Target, a bacterial glyoxalase/fosfomycin resistance/dioxygenase domain-containing protein: MYGIVPVSDLARSLPWFEVFFGRPADEVAGEEHLWQVGVNAWIALDGRDLRARGVGGTMITFGVTDLDDILARLAANDIAHEPVETYGNGVRHVDVNDPDGNTLSLAQAPTP

Starting minibinder, 65 residues: MWVLALTREGVAAEKFEEPLKGNEELRKELKELIKKAQEVIEKGDDEEFKEIKKEFKEFEKKVFS

Backbone model:
């Protein structure tokens, strides 16, 4: 799995995504900066066409186990998030919008 | 950790069986939704992509309900 997040300004987006993922990119290949989010899952930040008018619009949801730690890190770095919602099965879900309008959502199942 | 991703270049689910555990109807719905999204992405129509994003969001809400 290889998810491309198109951004208009790589220098702006890199620190944002480093905060979101809590670490620098795991690999850099040319202008792609990649985070491994699963055994066969990579998220790549791509700013090669900085004049592209089609940036944003990616929608990725991550199932996580450390939601409150992530939200605390976002707040400490002045990254806003939408209100946390709790769904009928107890899943906590939150949308986080990057600078270009990509939505990176976090979902956490209730603990037993 | 699982991932459900919809981009202009592709659609993928990694370990999404975890949130679907025990629900064959949702599993079938996900397979059909992924196939539809792949067709929309190949066609490259911006309005259809906006609609398929809405369908993915509705599907996620159904899984978490």
């Amino acid at each position: 799995m290889y998810g491309i997040v198109p951004v208009s300004d790589l220098a702006r987006s890199l620190p944002w995504f480093e905060v979101f993922f809590g670490r620098p990119a795991d690999e850099v290949a040319g202008e792609e900066h990649l985070w491994q989010v699963g055994v066969n899952a990579w998220i790549a930040l791509d700013g090669r066409d900085l004049r592209a008018r089609g940036v944003g619009g990616t929608m990725i949801t991550f199932g996580v186990t450390d939601l409150d730690d992530i939200l605390a890190r976002l707040a400490a770095n002045d990254i806003a998030h939408e209100p946390v919602e709790t769904y009928g099965n107890g899943v906590r879900h939150v949308d986080v919008n990057d600078p270009d309008g990509n939505t990176l959502s976090l979902a956490q199942a209730p603990t037993p | 950790m699982w991932v459900l991703a919809l981009t202009r270049e592709g659609v993928a689910a990694e370990k999404f069986e975890e949130p679907l555990k025990g629900n064959e109807e949702l599993r079938k719905e996900l397979k059909e939704l992924i196939k539809k999204a792949q067709e929309v992405i190949e066609k490259g129509d911006d309005e259809e992509f906006k609609e398929i994003k809405k369908e993915f969001k509705e599907f996620e809400k159904k899984v978490f309900s």

The site consists mostly of β-strands and their adjoining loops. The binder's first strand pairs with the backbone of target Met59, Thr61 and Gly63, its second strand lies against target Met1 and Ala41, and its third helix reaches from target Gly57 to Tyr87 and Asn89.

Every structure and binding outcome here is computed, and nothing is measured. Each step makes one or more swaps in the parent sequence, the best design so far, and is compared with it.

## Step 1: Position 53

Q: What does Lys53Glu do in the binder's third helix?

A: It is predicted to diminish binding. Glutamate still touches target Met59 but loses lysine's hydrogen bond to the target Gly57 backbone, probably because a carboxylate cannot donate one. Binder Phe56 also loses contact with Met59.

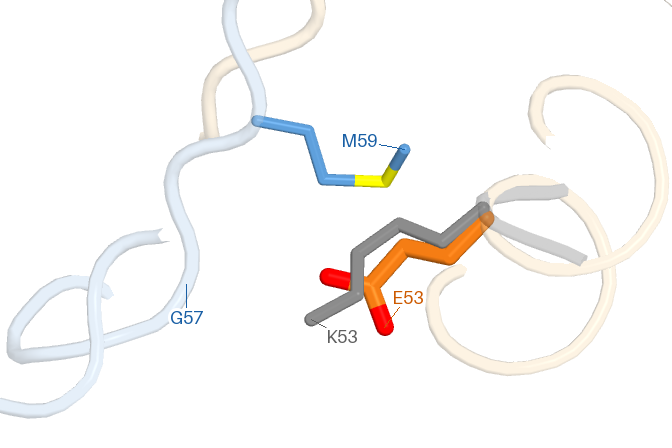
Lys53Glu near target Gly57 and Met59, with the old side chain gray, the new one orange and target residues blue. These views use one predicted model apiece and draw its polar contacts as dashes; only those that persist from model to model count as bonds in the text.

## Step 2: Positions 53 and 57

Q: How does Lys53Arg/Lys57Arg fare?

A: The pair is predicted to improve binding and enters the parent sequence. Both lysines rest on target Met59. In their place, Arg53 lies against target Gly57 without the earlier hydrogen bond, and Arg57 forms a salt bridge with target Asp95. That bridge may explain the gain, but neither swap is tested alone.

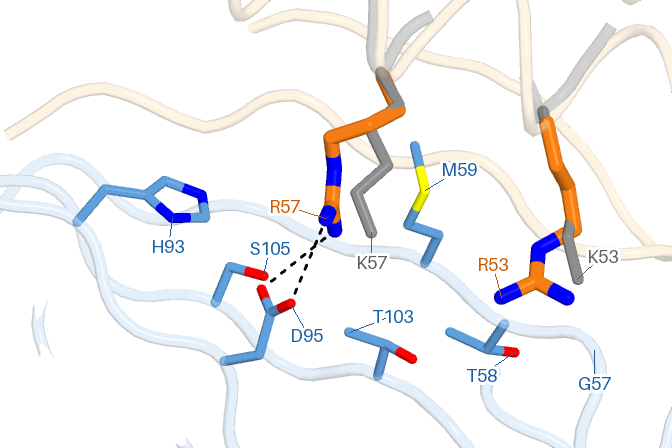
Lys53Arg/Lys57Arg near target Gly57, Met59 and Asp95.

## Step 3: Position 14

Q: What about Glu14Tyr on the second strand?

A: It is predicted to boost binding and is kept. Glutamate touches target Asn40 and Ala41, whereas tyrosine covers target Met1, Gly38 and Ala41 and hydrogen-bonds to the Val39 backbone. A ring with a polar tip seems to suit this patch.

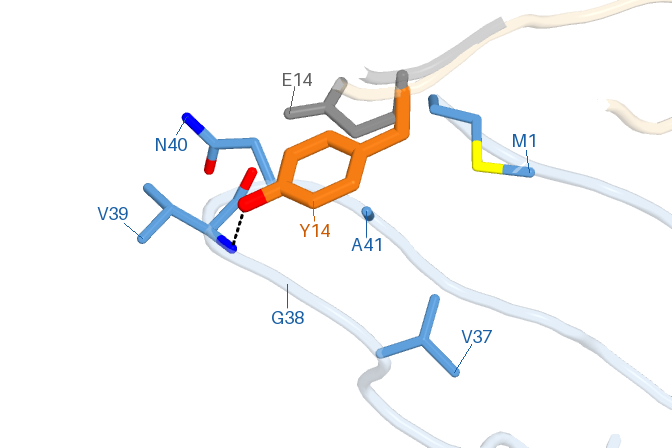
Glu14Tyr near target Met1, Gly38, Val39 and Ala41.

## Step 4: Positions 2 and 65

Q: What follows from Trp2His/Ser65Gln?

A: The calculation strongly disfavors it. Histidine keeps the backbone pairing with target Gly63 but loses tryptophan's packing against Thr61 and Ala107. Binder position 65 only grazes the target either way, so the smaller ring is the likelier cause.

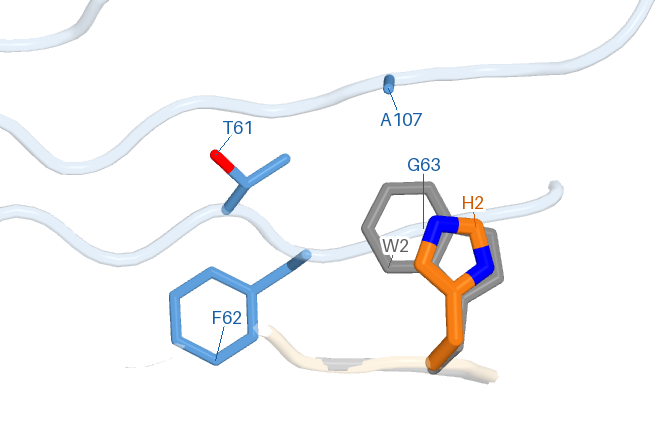
Trp2His near target Thr61, Gly63 and Ala107.

## Step 5: Position 9

Q: How does Glu9Gly fare in the loop between the strands?

A: It comes out far behind in the prediction. In the parent sequence, Glu9 rests against target Ile4 and forms a salt bridge with Arg51. Glycine makes no lasting contact and may also loosen the loop.

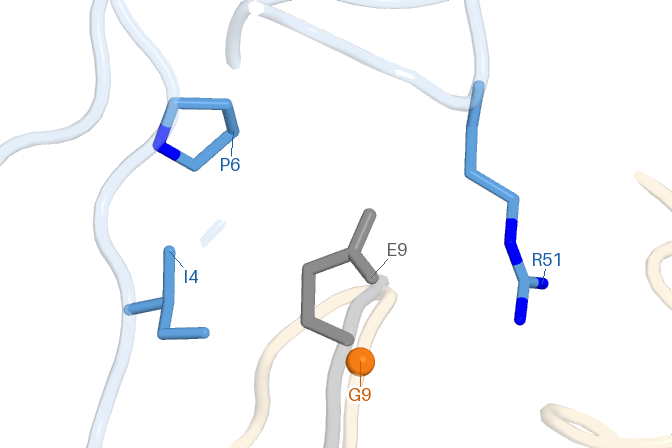
Glu9Gly near target Ile4, Pro6 and Arg51.

## Step 6: Position 14

Q: What does Tyr14Asp do?

A: It is predicted to impair binding. Aspartate still touches target Met1 and Ala41, but the Gly38 contact and Val39 hydrogen bond disappear, presumably because it lacks tyrosine's reach.

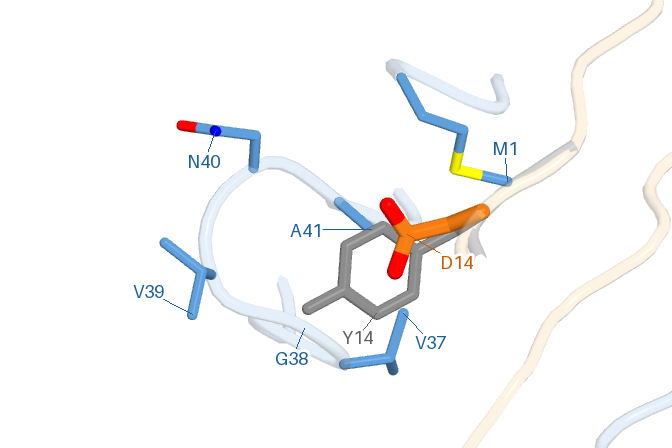
Tyr14Asp near target Met1, Gly38, Val39 and Ala41.

## Step 7: Position 6

Q: What happens with Leu6Gly on the first strand?

A: The swap is heavily disfavored by the calculation. Leu6 pairs through its backbone with target Met59, while the glycine variant cannot be placed reliably on the target. Glycine may destabilize the strand, though there are no dependable contacts to confirm this.

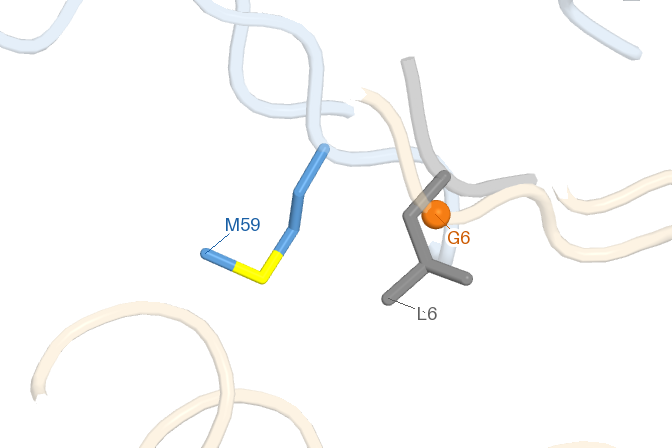
Leu6Gly near target Met59.

## Step 8: Positions 46 and 64

Q: How does Asp46Ser/Phe64Ala compare?

A: It comes out behind in the prediction. Ala64 keeps phenylalanine's contacts with target Tyr87 and Val91 but loses Ala107 and a backbone hydrogen bond to Gly88. Ser46 gives up a faint contact with target Arg53. Either swap could contribute.

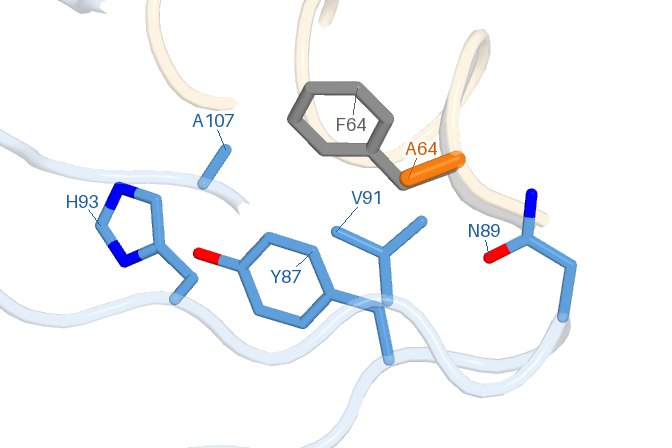
Phe64Ala near target Tyr87, Val91 and Ala107.

## Step 9: Position 64

Q: What about Phe64Leu?

A: Leucine is favored by the calculation and joins the parent sequence. It retains target Tyr87 and a hydrogen bond to Asn89, but no longer touches Val91 or Ala107. Elsewhere, binder Arg53 bonds to the target Gly57 backbone, binder Arg57 meets target Met59, and binder Lys61 forms a salt bridge with target Glu85. The smaller side chain may let the helix settle better.

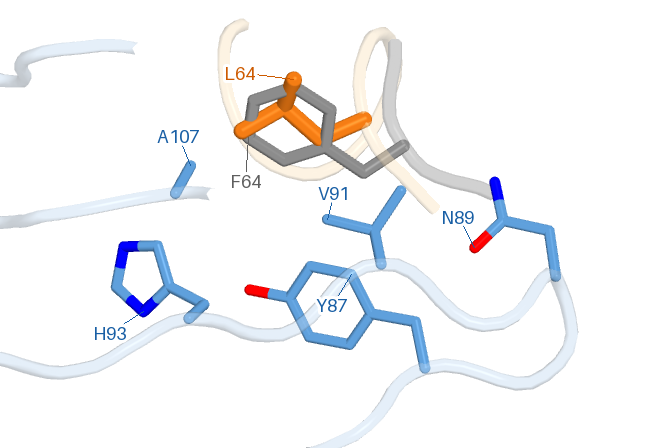
Phe64Leu near target Tyr87, Asn89, Val91 and Ala107.

## Step 10: Position 53

Q: What does Arg53Ser do to the binder?

A: It is predicted to diminish binding. Serine only brushes target Gly57 and Met59, apparently too short to make arginine's hydrogen bond. Binder Glu9 also loses its salt bridge with target Arg51.

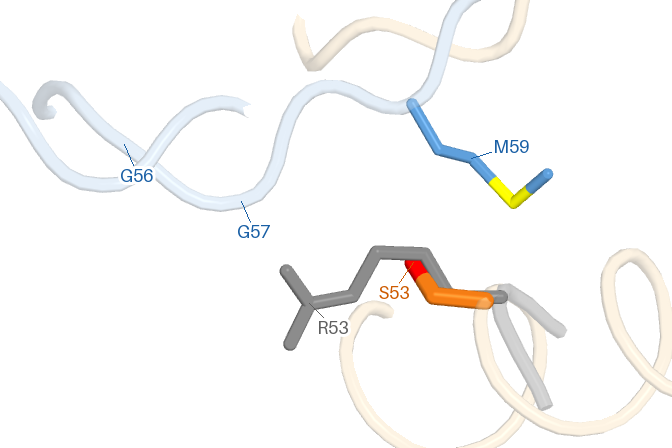
Arg53Ser near target Gly56, Gly57 and Met59.

## Step 11: Position 2

Q: How does Trp2Asn fare?

A: It falls far behind in the prediction. Asparagine adds a hydrogen bond to the target Gly63 backbone, but this seems a poor substitute for tryptophan's broad contact with Thr61, Gly63 and Ala107.

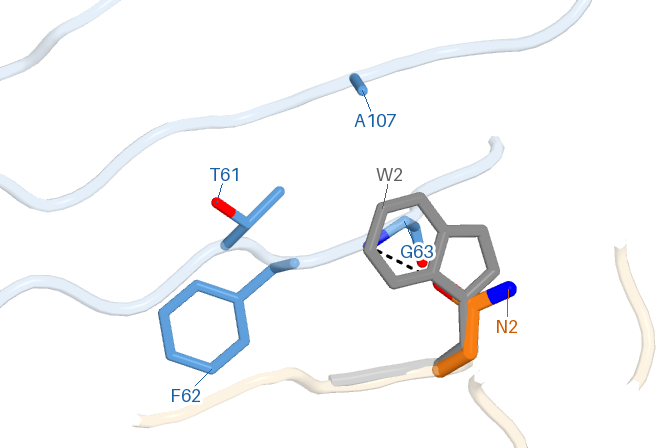
Trp2Asn near target Thr61, Gly63 and Ala107.

## Step 12: Position 2

Q: And Trp2Ser?

A: Serine is predicted to impair binding severely. Backbone pairing with target Gly63 survives, but the ring's packing is gone, and binder Lys61 loses target Glu85 and Tyr87. Together with histidine and asparagine, this suggests that the position needs a large ring.

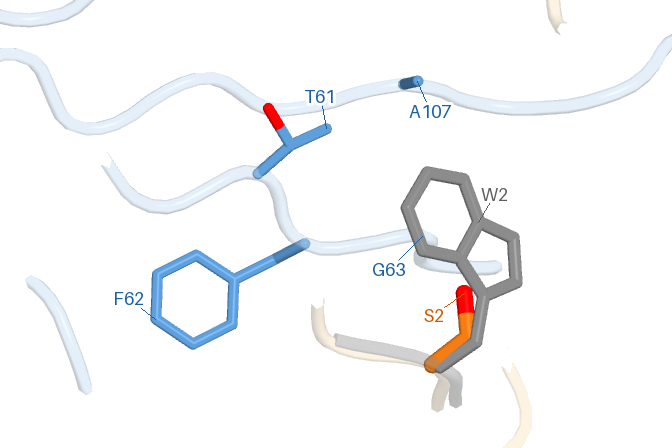
Trp2Ser near target Thr61, Gly63 and Ala107.

## Step 13: Position 13

Q: What does Ala13Val do on the second strand?

A: Predicted binding is about the same, so the parent sequence keeps alanine. Both residues only skim target Met1, which probably leaves the extra bulk little to do.

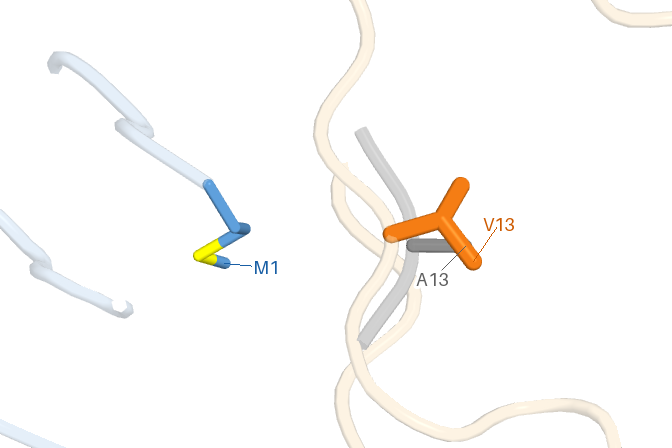
Ala13Val near target Met1.

## Step 14: Positions 61 and 64

Q: How does Lys61Glu/Leu64Ile compare?

A: The calculation disfavors the pair. Glu61 still touches target Tyr87 but loses the salt bridge with Glu85, whose charge it now shares. Ile64 keeps leucine's contacts. The charge reversal is a plausible cause, though isoleucine's shape may also matter.

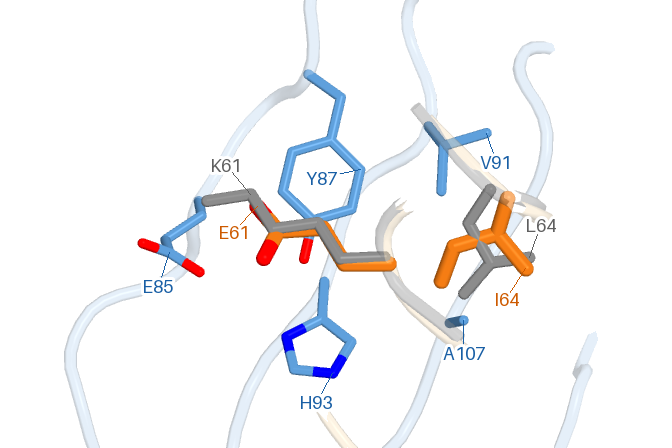
Lys61Glu/Leu64Ile near target Glu85 and Tyr87.

## Step 15: Position 6

Q: What happens with Leu6Ser?

A: It is predicted to diminish binding sharply. The backbone bond to target Met59 remains, but neighboring binder Thr7 loses its packing and hydrogen bond with target Ile4. As with glycine, removing leucine's hydrophobic bulk may leave the strand poorly supported.

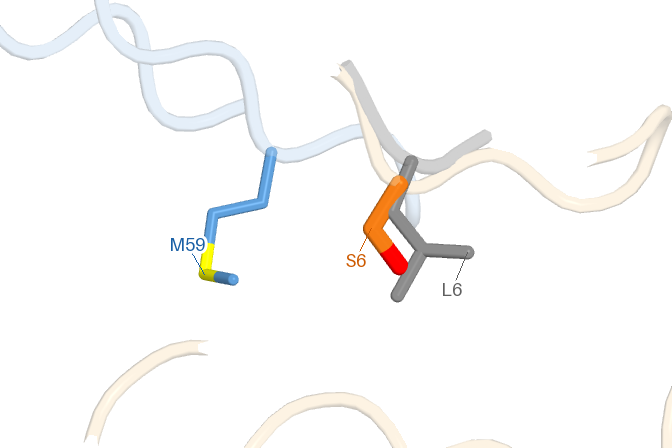
Leu6Ser near target Met59.

## Step 16: Position 64

Q: What about Leu64Val?

A: Valine comes out far behind in the prediction. It keeps leucine's contacts with target Tyr87 and Asn89, so local contacts do not explain the drop. Binder Arg53 loses its bond to target Gly57, while binder Arg57 gains one to target Ser105. Perhaps a β-branched residue sits poorly in this helix.

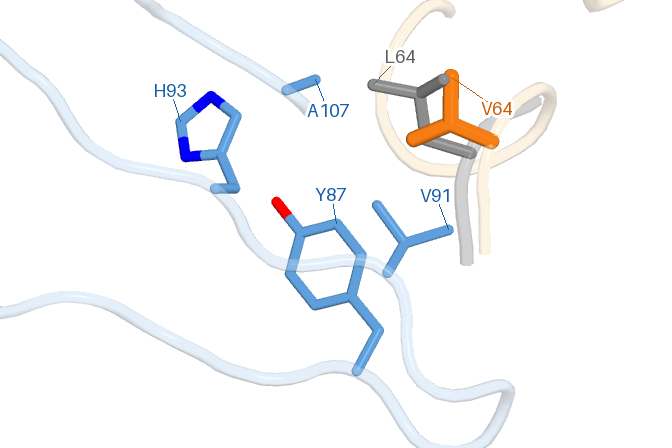
Leu64Val near target Tyr87, Val91 and Ala107.

## Step 17: Positions 53 and 65

Q: How does Arg53Asn/Ser65Ala fare?

A: It is strongly disfavored by the calculation. Asn53 keeps the bond to target Gly57 and adds contact with Met59, while Ala65 gains a backbone bond to target Asn89. Binder Glu9 switches its salt bridge from target Arg51 to target Arg53. These contacts do not readily explain so large a loss.

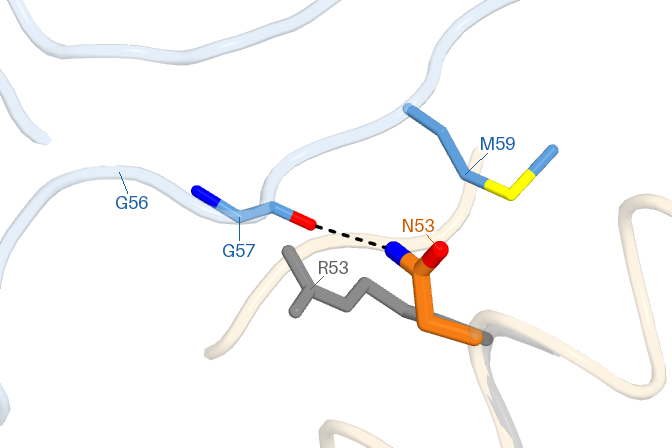
Arg53Asn near target Gly56, Gly57 and Met59.

## Step 18: Position 1

Q: What does Met1Ala do at the binder's N-terminus?

A: The prediction is essentially unchanged, and methionine stays. Alanine gives up contacts with target Val37 and Phe62 and merely grazes Gly63, suggesting that those contacts add little.

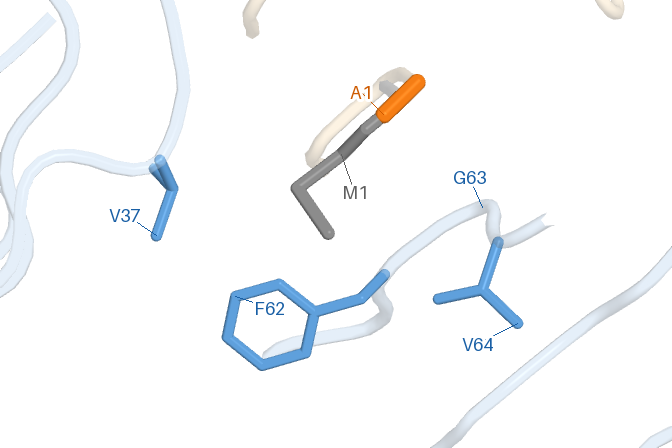
Met1Ala near target Val37, Phe62 and Gly63.

## Step 19: Positions 49 and 61

Q: How does Phe49Leu/Lys61Arg compare?

A: It comes out about level in the prediction and is not adopted. Leu49 loses phenylalanine's contact with target Gly57, while Arg61 preserves the salt bridge with target Glu85 and the packing against Tyr87. Binder Thr7 loses target Ile4 and Thr58, and binder Glu60 gains a bond to target His93, so opposing effects may cancel.

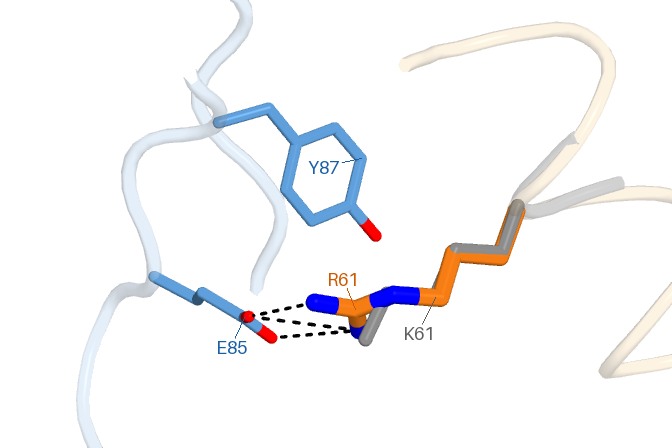
Lys61Arg near target Glu85 and Tyr87.

## The resulting design

The best design carries Glu14Tyr/Lys53Arg/Lys57Arg/Phe64Leu. It is predicted to bind far better than the start, with a confidently modelled interface.

Its sequence: MWVLALTREGVAAYKFEEPLKGNEELRKELKELIKKAQEVIEKGDDEEFKEIRKEFREFEKKVLS

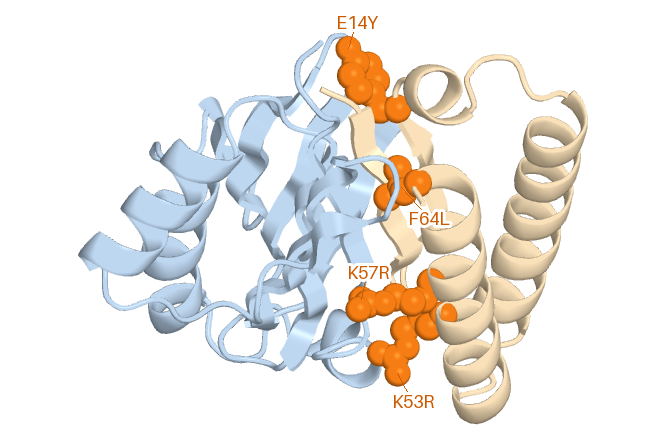
The final complex, with the target pale blue, the binder pale orange and the side chains changed from the start as orange spheres.

## What this target wants

The predictions favor a binder strand paired with target Met59, Thr61 and Gly63, with a large aromatic Trp2 covering target Thr61 and Ala107 and a bulky hydrophobic Leu6. They also favor an acidic Glu9 facing target Arg51, and Tyr14 reaching the target Val39 backbone.

Along the binder's helix, they favor long, positive side chains: Arg53 by target Gly57, Arg57 by target Asp95, and lysine or arginine at 61 by target Glu85, although the evidence for 57 and 61 comes from paired swaps. Leucine is the best residue tried at 64, against target Tyr87.

The calculations argue against smaller polar residues at binder position 2, glycine or serine at 6, glycine at 9, acids at 14, glutamate or serine at 53, and valine at 64. Positions 1 and 13 appear tolerant of the swaps tried.